A binder for this site on SirA, a response regulator from Gammaproteobacteria, faces a mixed chemical problem. The largely helical surface offers leucines, a proline and a phenylalanine, interspersed with lysine, arginine and aspartate. Covering the nonpolar groups can pay, but stripping water from a charge without supplying a partner is costly.

The target sequence is: MNNQFNAVQVVDATGLACPLPLLKLKLGLNQLASGEVIQLLATDAGSQRDVVSFAKLAGHRLVNQQQQDGVFSYWLAKA

The starting design, a minibinder of 85 residues, is: GLSRLELRYIRKIRKSEREIVDELLRLVDKLPDKGKARRLRRHIRNFRIAVDISIEELKRGNISIEDAKEFQEIIKKIFIRRINQ

Backbone model:
């Protein structure tokens, strides 16, 4: 059974250019326990590749991503 | 105040940042594509801001040296990949 991950924290990085959304994401993840999910909001199109790279390099799992009305959402589960 | 290890780490990060930025600015000055040059200068500026913020968070005690090292390695790798495109 696949589970929906509900974010325990939402980090708003809309309006910020890369790599600034990653810094805010990293700081938010520091506050989470293993397995908890954070949602990052960004508007910079380059964030898509950067967040994927961040998740792989930092060891977190990218659970889901979507785009609506120019806003990219990313859900990461803290390792 | 900052520990001796934190001060040494901050100096190391500042030196690495300056070396990377100086090299990239020399390359950007030679680019014929003005749009690419402008995009890369924006990336360089954002890289410098990210370094400044991580150092400030370290000084405030909000992140550890290990956290700062991890973040710096990640942003350097992402940044280098972006400039090689």
């Amino acid at each position: 059974m696949n589970n929906q991950f509900n974010a325990v924290q939402v980090v708003d990085a809309t309006g910020l250019a890369c790599p600034l959304p990653l810094l805010k994401l990293k700081l938010g993840l520091n506050q989470l326990a293993s397995g908890e999910v954070i949602q990052l909001l960004a508007t910079d199109a380059g964030s898509q590749r950067d967040v994927v790279s961040f998740a792989k390099l930092a060891g977190h799992r990218l659970v889901n991503q979507q785009q609506q009305d120019g806003v990219f959402s990313y859900w990461l589960a803290k390792a | 105040g900052l520990s001796r290890l934190e001060l040494r780490y901050i100096r190391k990060i500042r030196k690495s940042e300056r070396e990377i930025v100086d090299e990239l600015l020399r390359l950007v000055d030679k680019l014929p594509d003005k749009g690419k040059a402008r995009r890369l200068r924006r990336h360089i500026r954002n890289f410098r801001i990210a370094v400044d913020i991580s150092i400030e968070e370290l000084k405030r005690g909000n992140i550890s040296i290990e956290d700062a090292k991890e973040f710096q390695e990640i942003i350097k790798k992402i940044f280098i990949r972006r400039i090689n495109q």

All structures and binding changes here are computed from predicted interfaces, not measured. Each trial makes one substitution in the incumbent, the best binder so far, and is judged against it.

## Trial 1: Phe71→Tyr

This substitution adds a hydroxyl to a ring in the binder's third helix. The starting design has no reliable placement on the target, so Phe71 has no assignable contacts. The modelled interaction gets weaker. The variant's placement is equally uncertain, leaving no structural explanation.

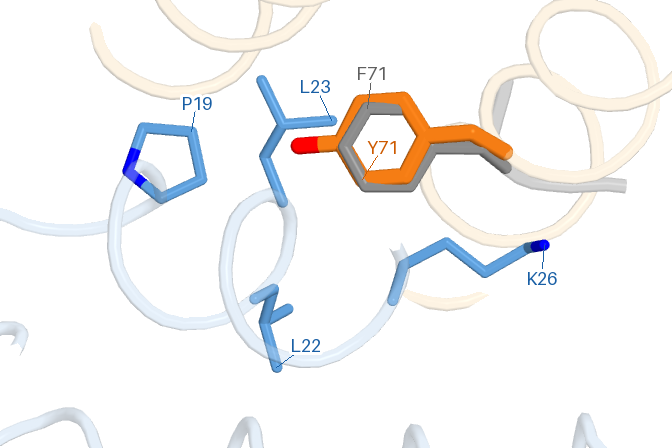
Phe71→Tyr with target Pro19, Leu22, Leu23 and Lys26; close-ups show the old side chain in gray, the new in orange and target residues in blue. Throughout, dashed lines are the polar contacts of just the one model drawn; some don't hold up in repeat predictions, and the text doesn't count them.

## Trial 2: Phe47→Ala

Phe47, in the second helix of the still unplaced binder, is cut back to a methyl group. The calculation strongly favors the change, and the variant becomes the incumbent. It now docks in a defined way, with Ala47 against target Pro19. The large ring probably kept the helix from approaching this target loop.

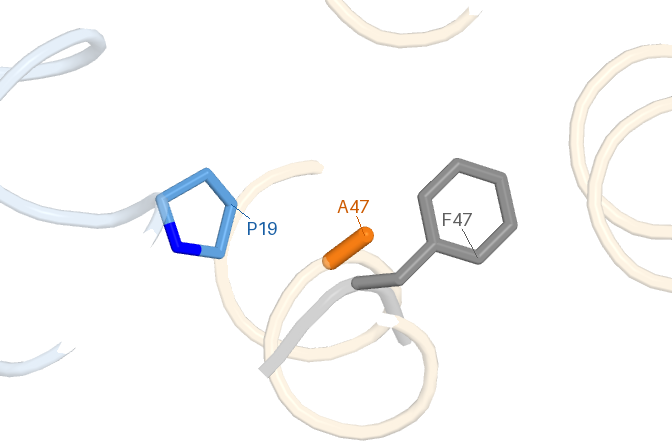
Phe47→Ala beside target Pro19.

## Trial 3: Asn46→His

Asn46, in the second helix, hydrogen-bonds to the backbone of target Cys18. Histidine here is predicted to be harmful. It only grazes the target from Ala17 through Leu20, and the hydrogen bond disappears. The compact amide seems to reach the backbone in a way the ring cannot.

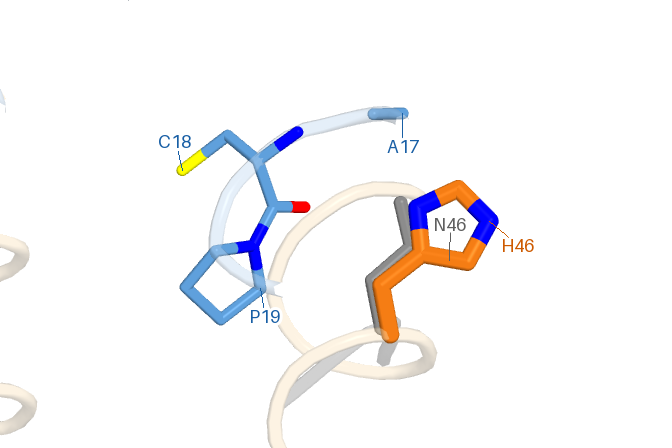
Asn46→His with target Ala17, Cys18 and Pro19.

## Trial 4: Ile78→Arg

In the third helix, Ile78 rests on target Ser53 and Phe54. With arginine in its place, the modelled interaction gets much weaker, and the binder no longer docks convincingly. A likely cause is the cost of forcing a long, charged side chain into a snug, largely nonpolar contact.

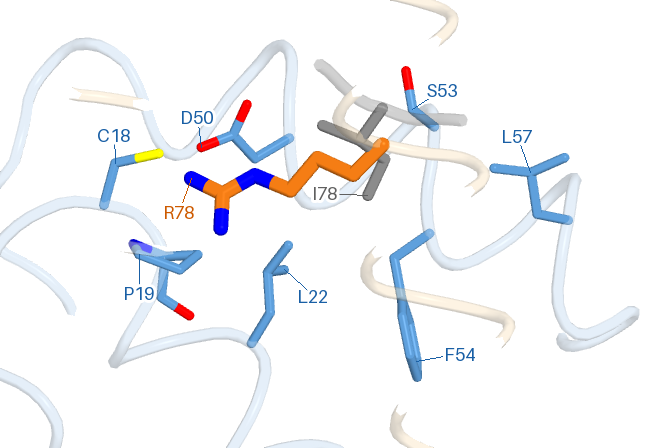
Ile78→Arg, overlaid on the earlier design's pose, with target residues including Asp50, Ser53, Phe54 and Leu57.

## Trial 5: Ile74→Tyr

Ile74, a turn earlier, fits against target Phe54, Leu57 and Ala58. Tyrosine is strongly disfavored by the calculation. It touches the same residues, but binder Asp67 loses its packing on target Lys26, and binder Ile75 leaves target Leu22. The larger ring may prop the helix away from the surface.

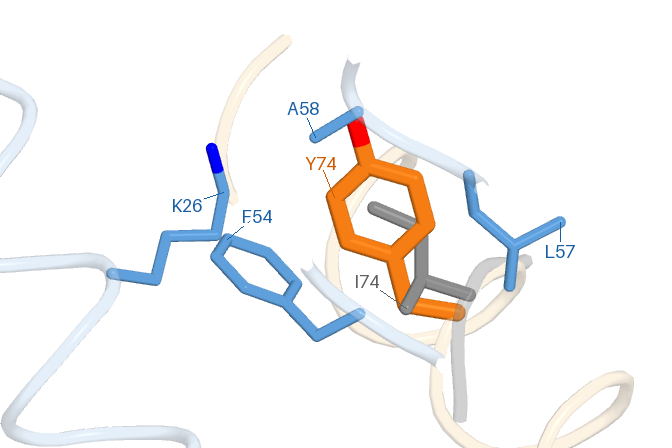
Ile74→Tyr with target Lys26, Phe54, Leu57 and Ala58.

## Trial 6: Ile53→Tyr

The binder's Ile53 lies in the second helix against target Leu23. Replacing it with tyrosine makes the modelled interaction weaker, although the ring retains Leu23 and also reaches target Leu27. The contacts do not explain the loss, but extra bulk may hinder the helix from settling.

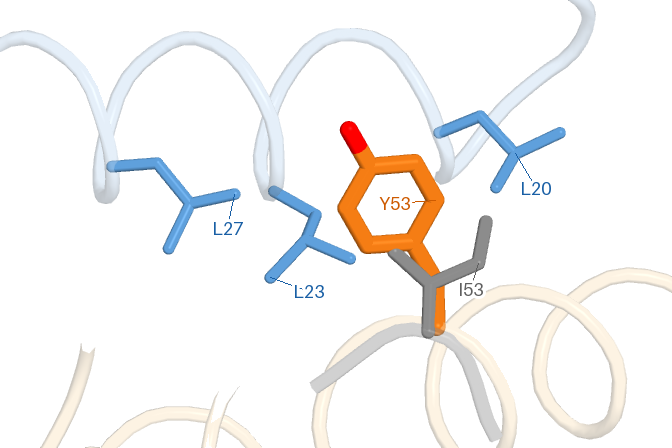
Ile53→Tyr with target Leu20, Leu23 and Leu27.

## Trial 7: Glu57→Trp

Further along the second helix, Glu57 leans on target Leu27. Tryptophan is predicted to be very harmful, and the binder's placement becomes uncertain. A leucine neighbor might seem to invite a nonpolar ring, but this one may be too large.

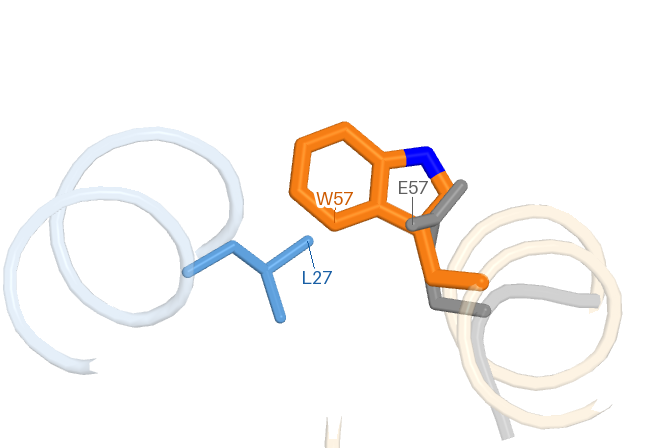
Glu57→Trp beside target Leu27.

## Trial 8: Glu57→Val

The same glutamate, in contact with target Leu27, now gives way to a small, branched side chain. The calculation strongly disfavors valine, and again no dependable pose emerges. Excess size cannot explain both results. Glutamate may suit this spot because its flexible stem can touch leucine while its charge stays in water.

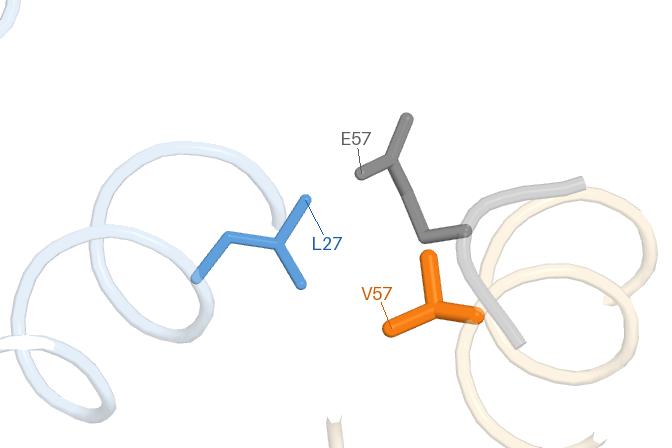
Glu57→Val beside target Leu27.

## Trial 9: Ile53→Gly

This substitution removes the side chain with which Ile53 contacts target Leu23. The modelled interaction gets stronger, and the variant takes over as incumbent.

Gly53 hardly meets Leu23, while binder Ile49 gains packing on target Leu20. Binder His43 and Phe79 lose their packing on target Cys18, as does binder Ile75 on target Leu22. Together with the tyrosine result, this suggests that free space at position 53 lets the helix seat better, even though glycine usually destabilizes helices.

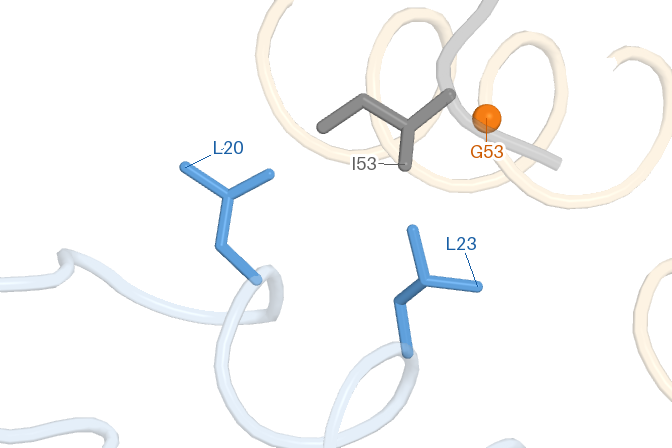
Ile53→Gly with target Leu20 and Leu23.

## Trial 10: Glu70→Leu

Glu70, in the third helix, forms a salt bridge with target Lys26. The change to leucine is predicted to be highly harmful. Leu70 makes no lasting contact with the target, so the charge pairing is probably lost with nothing to replace it.

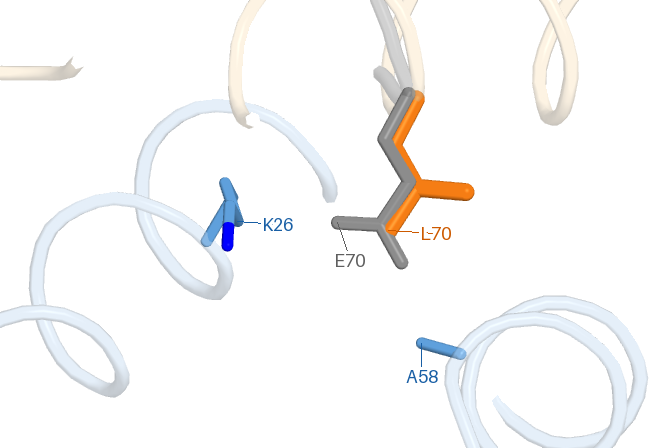
Glu70→Leu with target Lys26 and Ala58.

## Trial 11: Phe71→Lys

In the incumbent, Phe71 nestles against target Leu22, Leu23 and Lys26. With lysine, the modelled interaction becomes far weaker. The binder adopts a different pose, in which Lys71 has no persistent partner. Lysine presumably cannot replace the ring's nonpolar face and may repel Lys26. The earlier tyrosine result also fits a preference for a nonpolar group, though that comparison lacked a reliable pose.

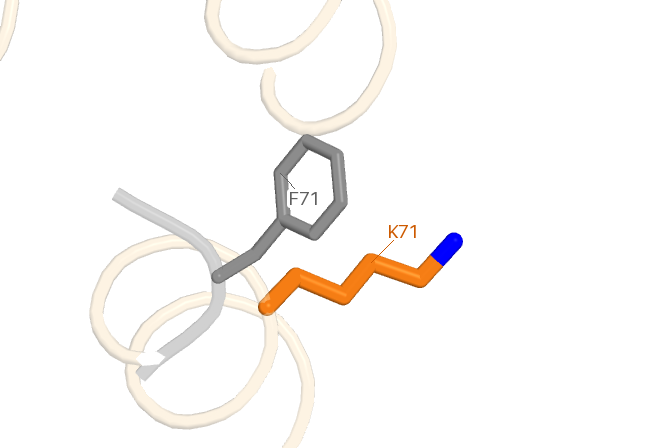
Phe71→Lys, with the old binder overlaid on the new pose and no target residue near enough to draw.

## Trial 12: Phe79→Trp

Phe79 touches target Pro19 from the third helix. Enlarging it to tryptophan is heavily disfavored by the calculation. Trp79 holds no stable contact with the target, perhaps because the fused rings cannot fit where the phenyl ring sits.

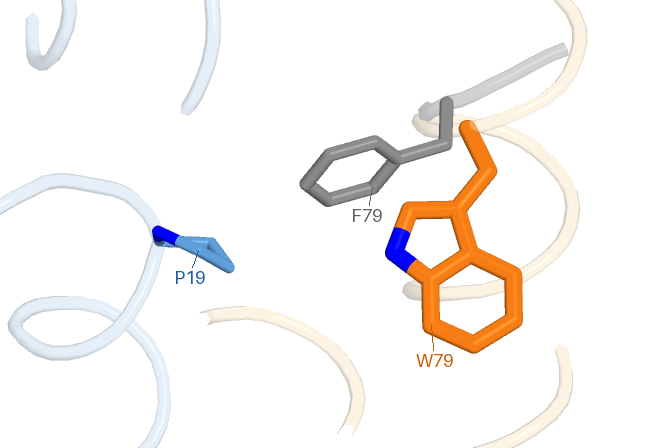
Phe79→Trp beside target Pro19.

## Trial 13: Ile49→Leu

Ile49, in the second helix, packs against target Leu20. Its isomer leucine is predicted to be harmless but brings no clear gain, so isoleucine stays. Leu49 only brushes Leu20, which suggests that this contact can loosen at little cost.

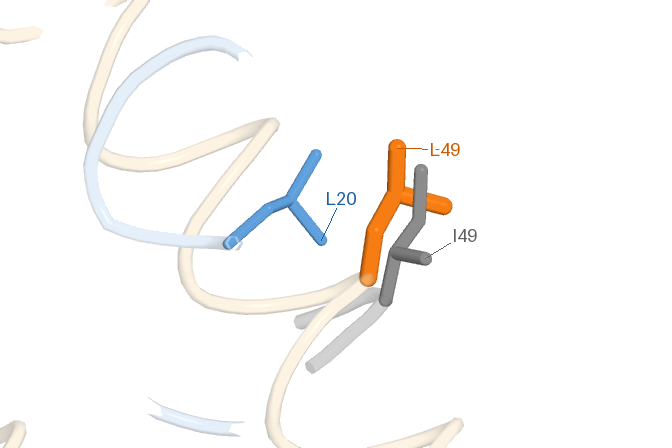
Ile49→Leu beside target Leu20.

## Trial 14: Gln85→Phe

The binder's last residue, Gln85, sits in a loop and hydrogen-bonds to target Arg49. Phenylalanine leaves the modelled interaction much weaker and finds no lasting contact of its own.

The second helix also changes its grip. Binder Asn46 trades its hydrogen bond to the backbone of target Cys18 for packing on Cys18 and Pro19, and binder Ile49 gains Pro19 while binder Ala47 loses it. The terminal amide may help position the whole binder.

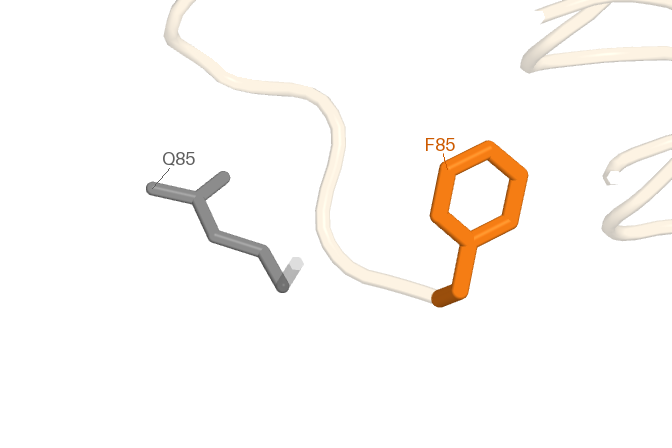
Gln85→Phe, with the old binder overlaid on the new pose and no target residue within drawing range.

## Trial 15: Arg82→His

Arg82, late in the third helix, lies close to the like charge of target Arg49. Histidine is disfavored by the calculation. It hydrogen-bonds to target Arg49 and Asp50 and packs on Arg49, but binder Ala47 comes off target Pro19. That lost packing may outweigh the local gains.

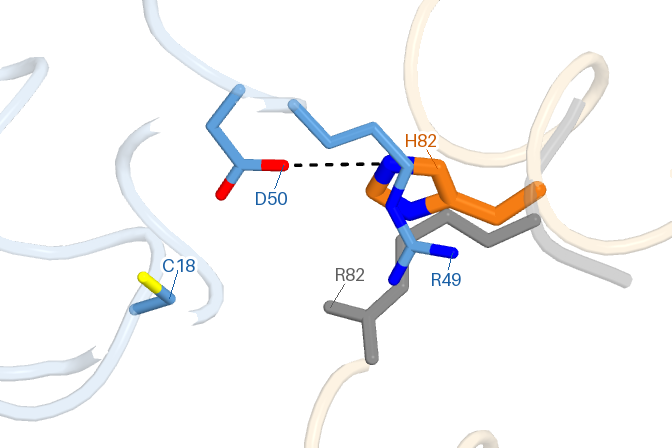
Arg82→His with target Cys18, Arg49 and Asp50.

## Trial 16: Ala50→Phe

The binder's Ala50, in the second helix, lightly touches target Leu20 and Leu23. Phenylalanine is predicted to be severely harmful, and a well-defined complex is lost. As at position 47, a large ring probably blocks close approach. A light contact need not mean there is room to fill.

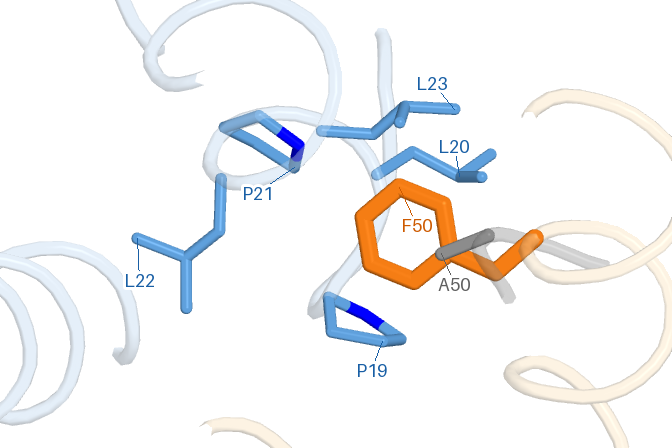
Ala50→Phe with the target stretch from Pro19 to Leu23.

## Trial 17: His43→Tyr

His43, in the second helix, just skims target Cys18 and Pro19. Tyrosine makes the modelled interaction stronger, and this variant becomes the incumbent.

Tyr43 packs on target Cys18, Pro19 and Asp50 and hydrogen-bonds to Asp50. Binder Ile75 regains target Leu22, while binder Phe79 releases Pro19. Tyrosine likely suits this spot because its ring covers the loop while its hydroxyl reaches the carboxylate.

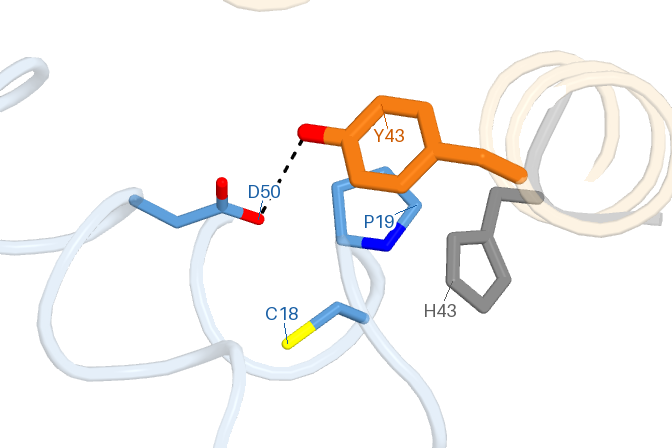
His43→Tyr with target Cys18, Pro19 and Asp50.

## Trial 18: Ser54→Met

The binder's Ser54, in the second helix, makes only glancing contact with target Leu23. With methionine, the modelled interaction is about unchanged, and serine is retained. Met54 packs on target Leu23, Lys26 and Leu27, so added contact alone does not ensure a predicted gain. Immobilizing the flexible chain may offset the benefit.

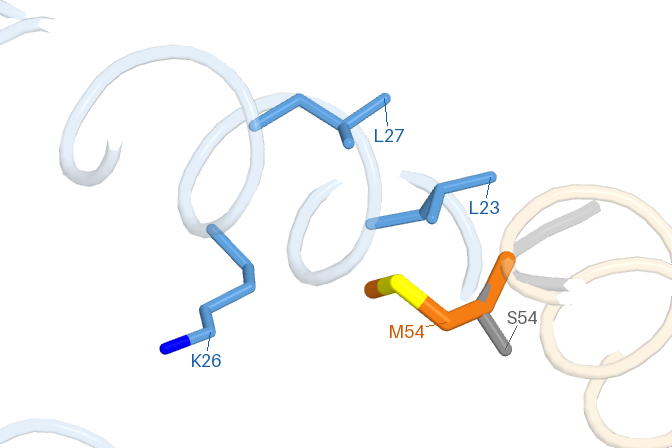
Ser54→Met with target Leu23, Lys26 and Leu27.

## What this target asks of a binder

The best design carries Phe47→Ala, Ile53→Gly and His43→Tyr. Its modelled interaction is far stronger than that of the start, and its interface is predicted with confidence.

Its sequence is: GLSRLELRYIRKIRKSEREIVDELLRLVDKLPDKGKARRLRRYIRNARIAVDGSIEELKRGNISIEDAKEFQEIIKKIFIRRINQ

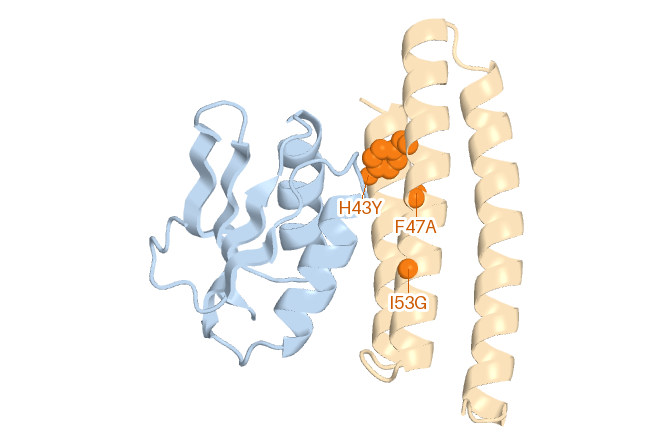
The final complex, with the target in pale blue, the binder in pale orange and side chains that differ from the start as orange spheres.

Along the binder's second helix, the predictions favor clearance: alanine at 47 against target Pro19, alanine at 50 and glycine at 53. Beside these, they favor Tyr43 spanning the target's Cys18–Pro19 loop and Asp50, Asn46 bonding to that loop's backbone, and Glu57 against target Leu27. Positions 49 and 54 appear more tolerant.

On the third helix, they favor fitted nonpolar side chains: Phe71 on target Leu22, Leu23 and Lys26, Ile74 on target Phe54, Leu57 and Ala58, and Ile78 on target Ser53 and Phe54. Binder Ile75 adds packing on target Pro19 and Leu22, and binder Lys77 and Arg81 on target Leu57, though these three positions are untested.

Polar partners flank this core. Binder Glu70 and the untested Asp67 form salt bridges with target Lys26, and Asp67 also hydrogen-bonds to target Asn30. Binder Arg82 now pairs with target Asp50 and bonds to the backbone of target Gly46, while binder Gln85 engages target Arg49.

The predictions argue against large rings at binder positions 47, 50, 53 and 74, tryptophan at 79, positive charges at 71 and 78, and nonpolar replacements at 57, 70 and 85. They favor side chains that let both helices sit close while giving the target's polar groups their partners.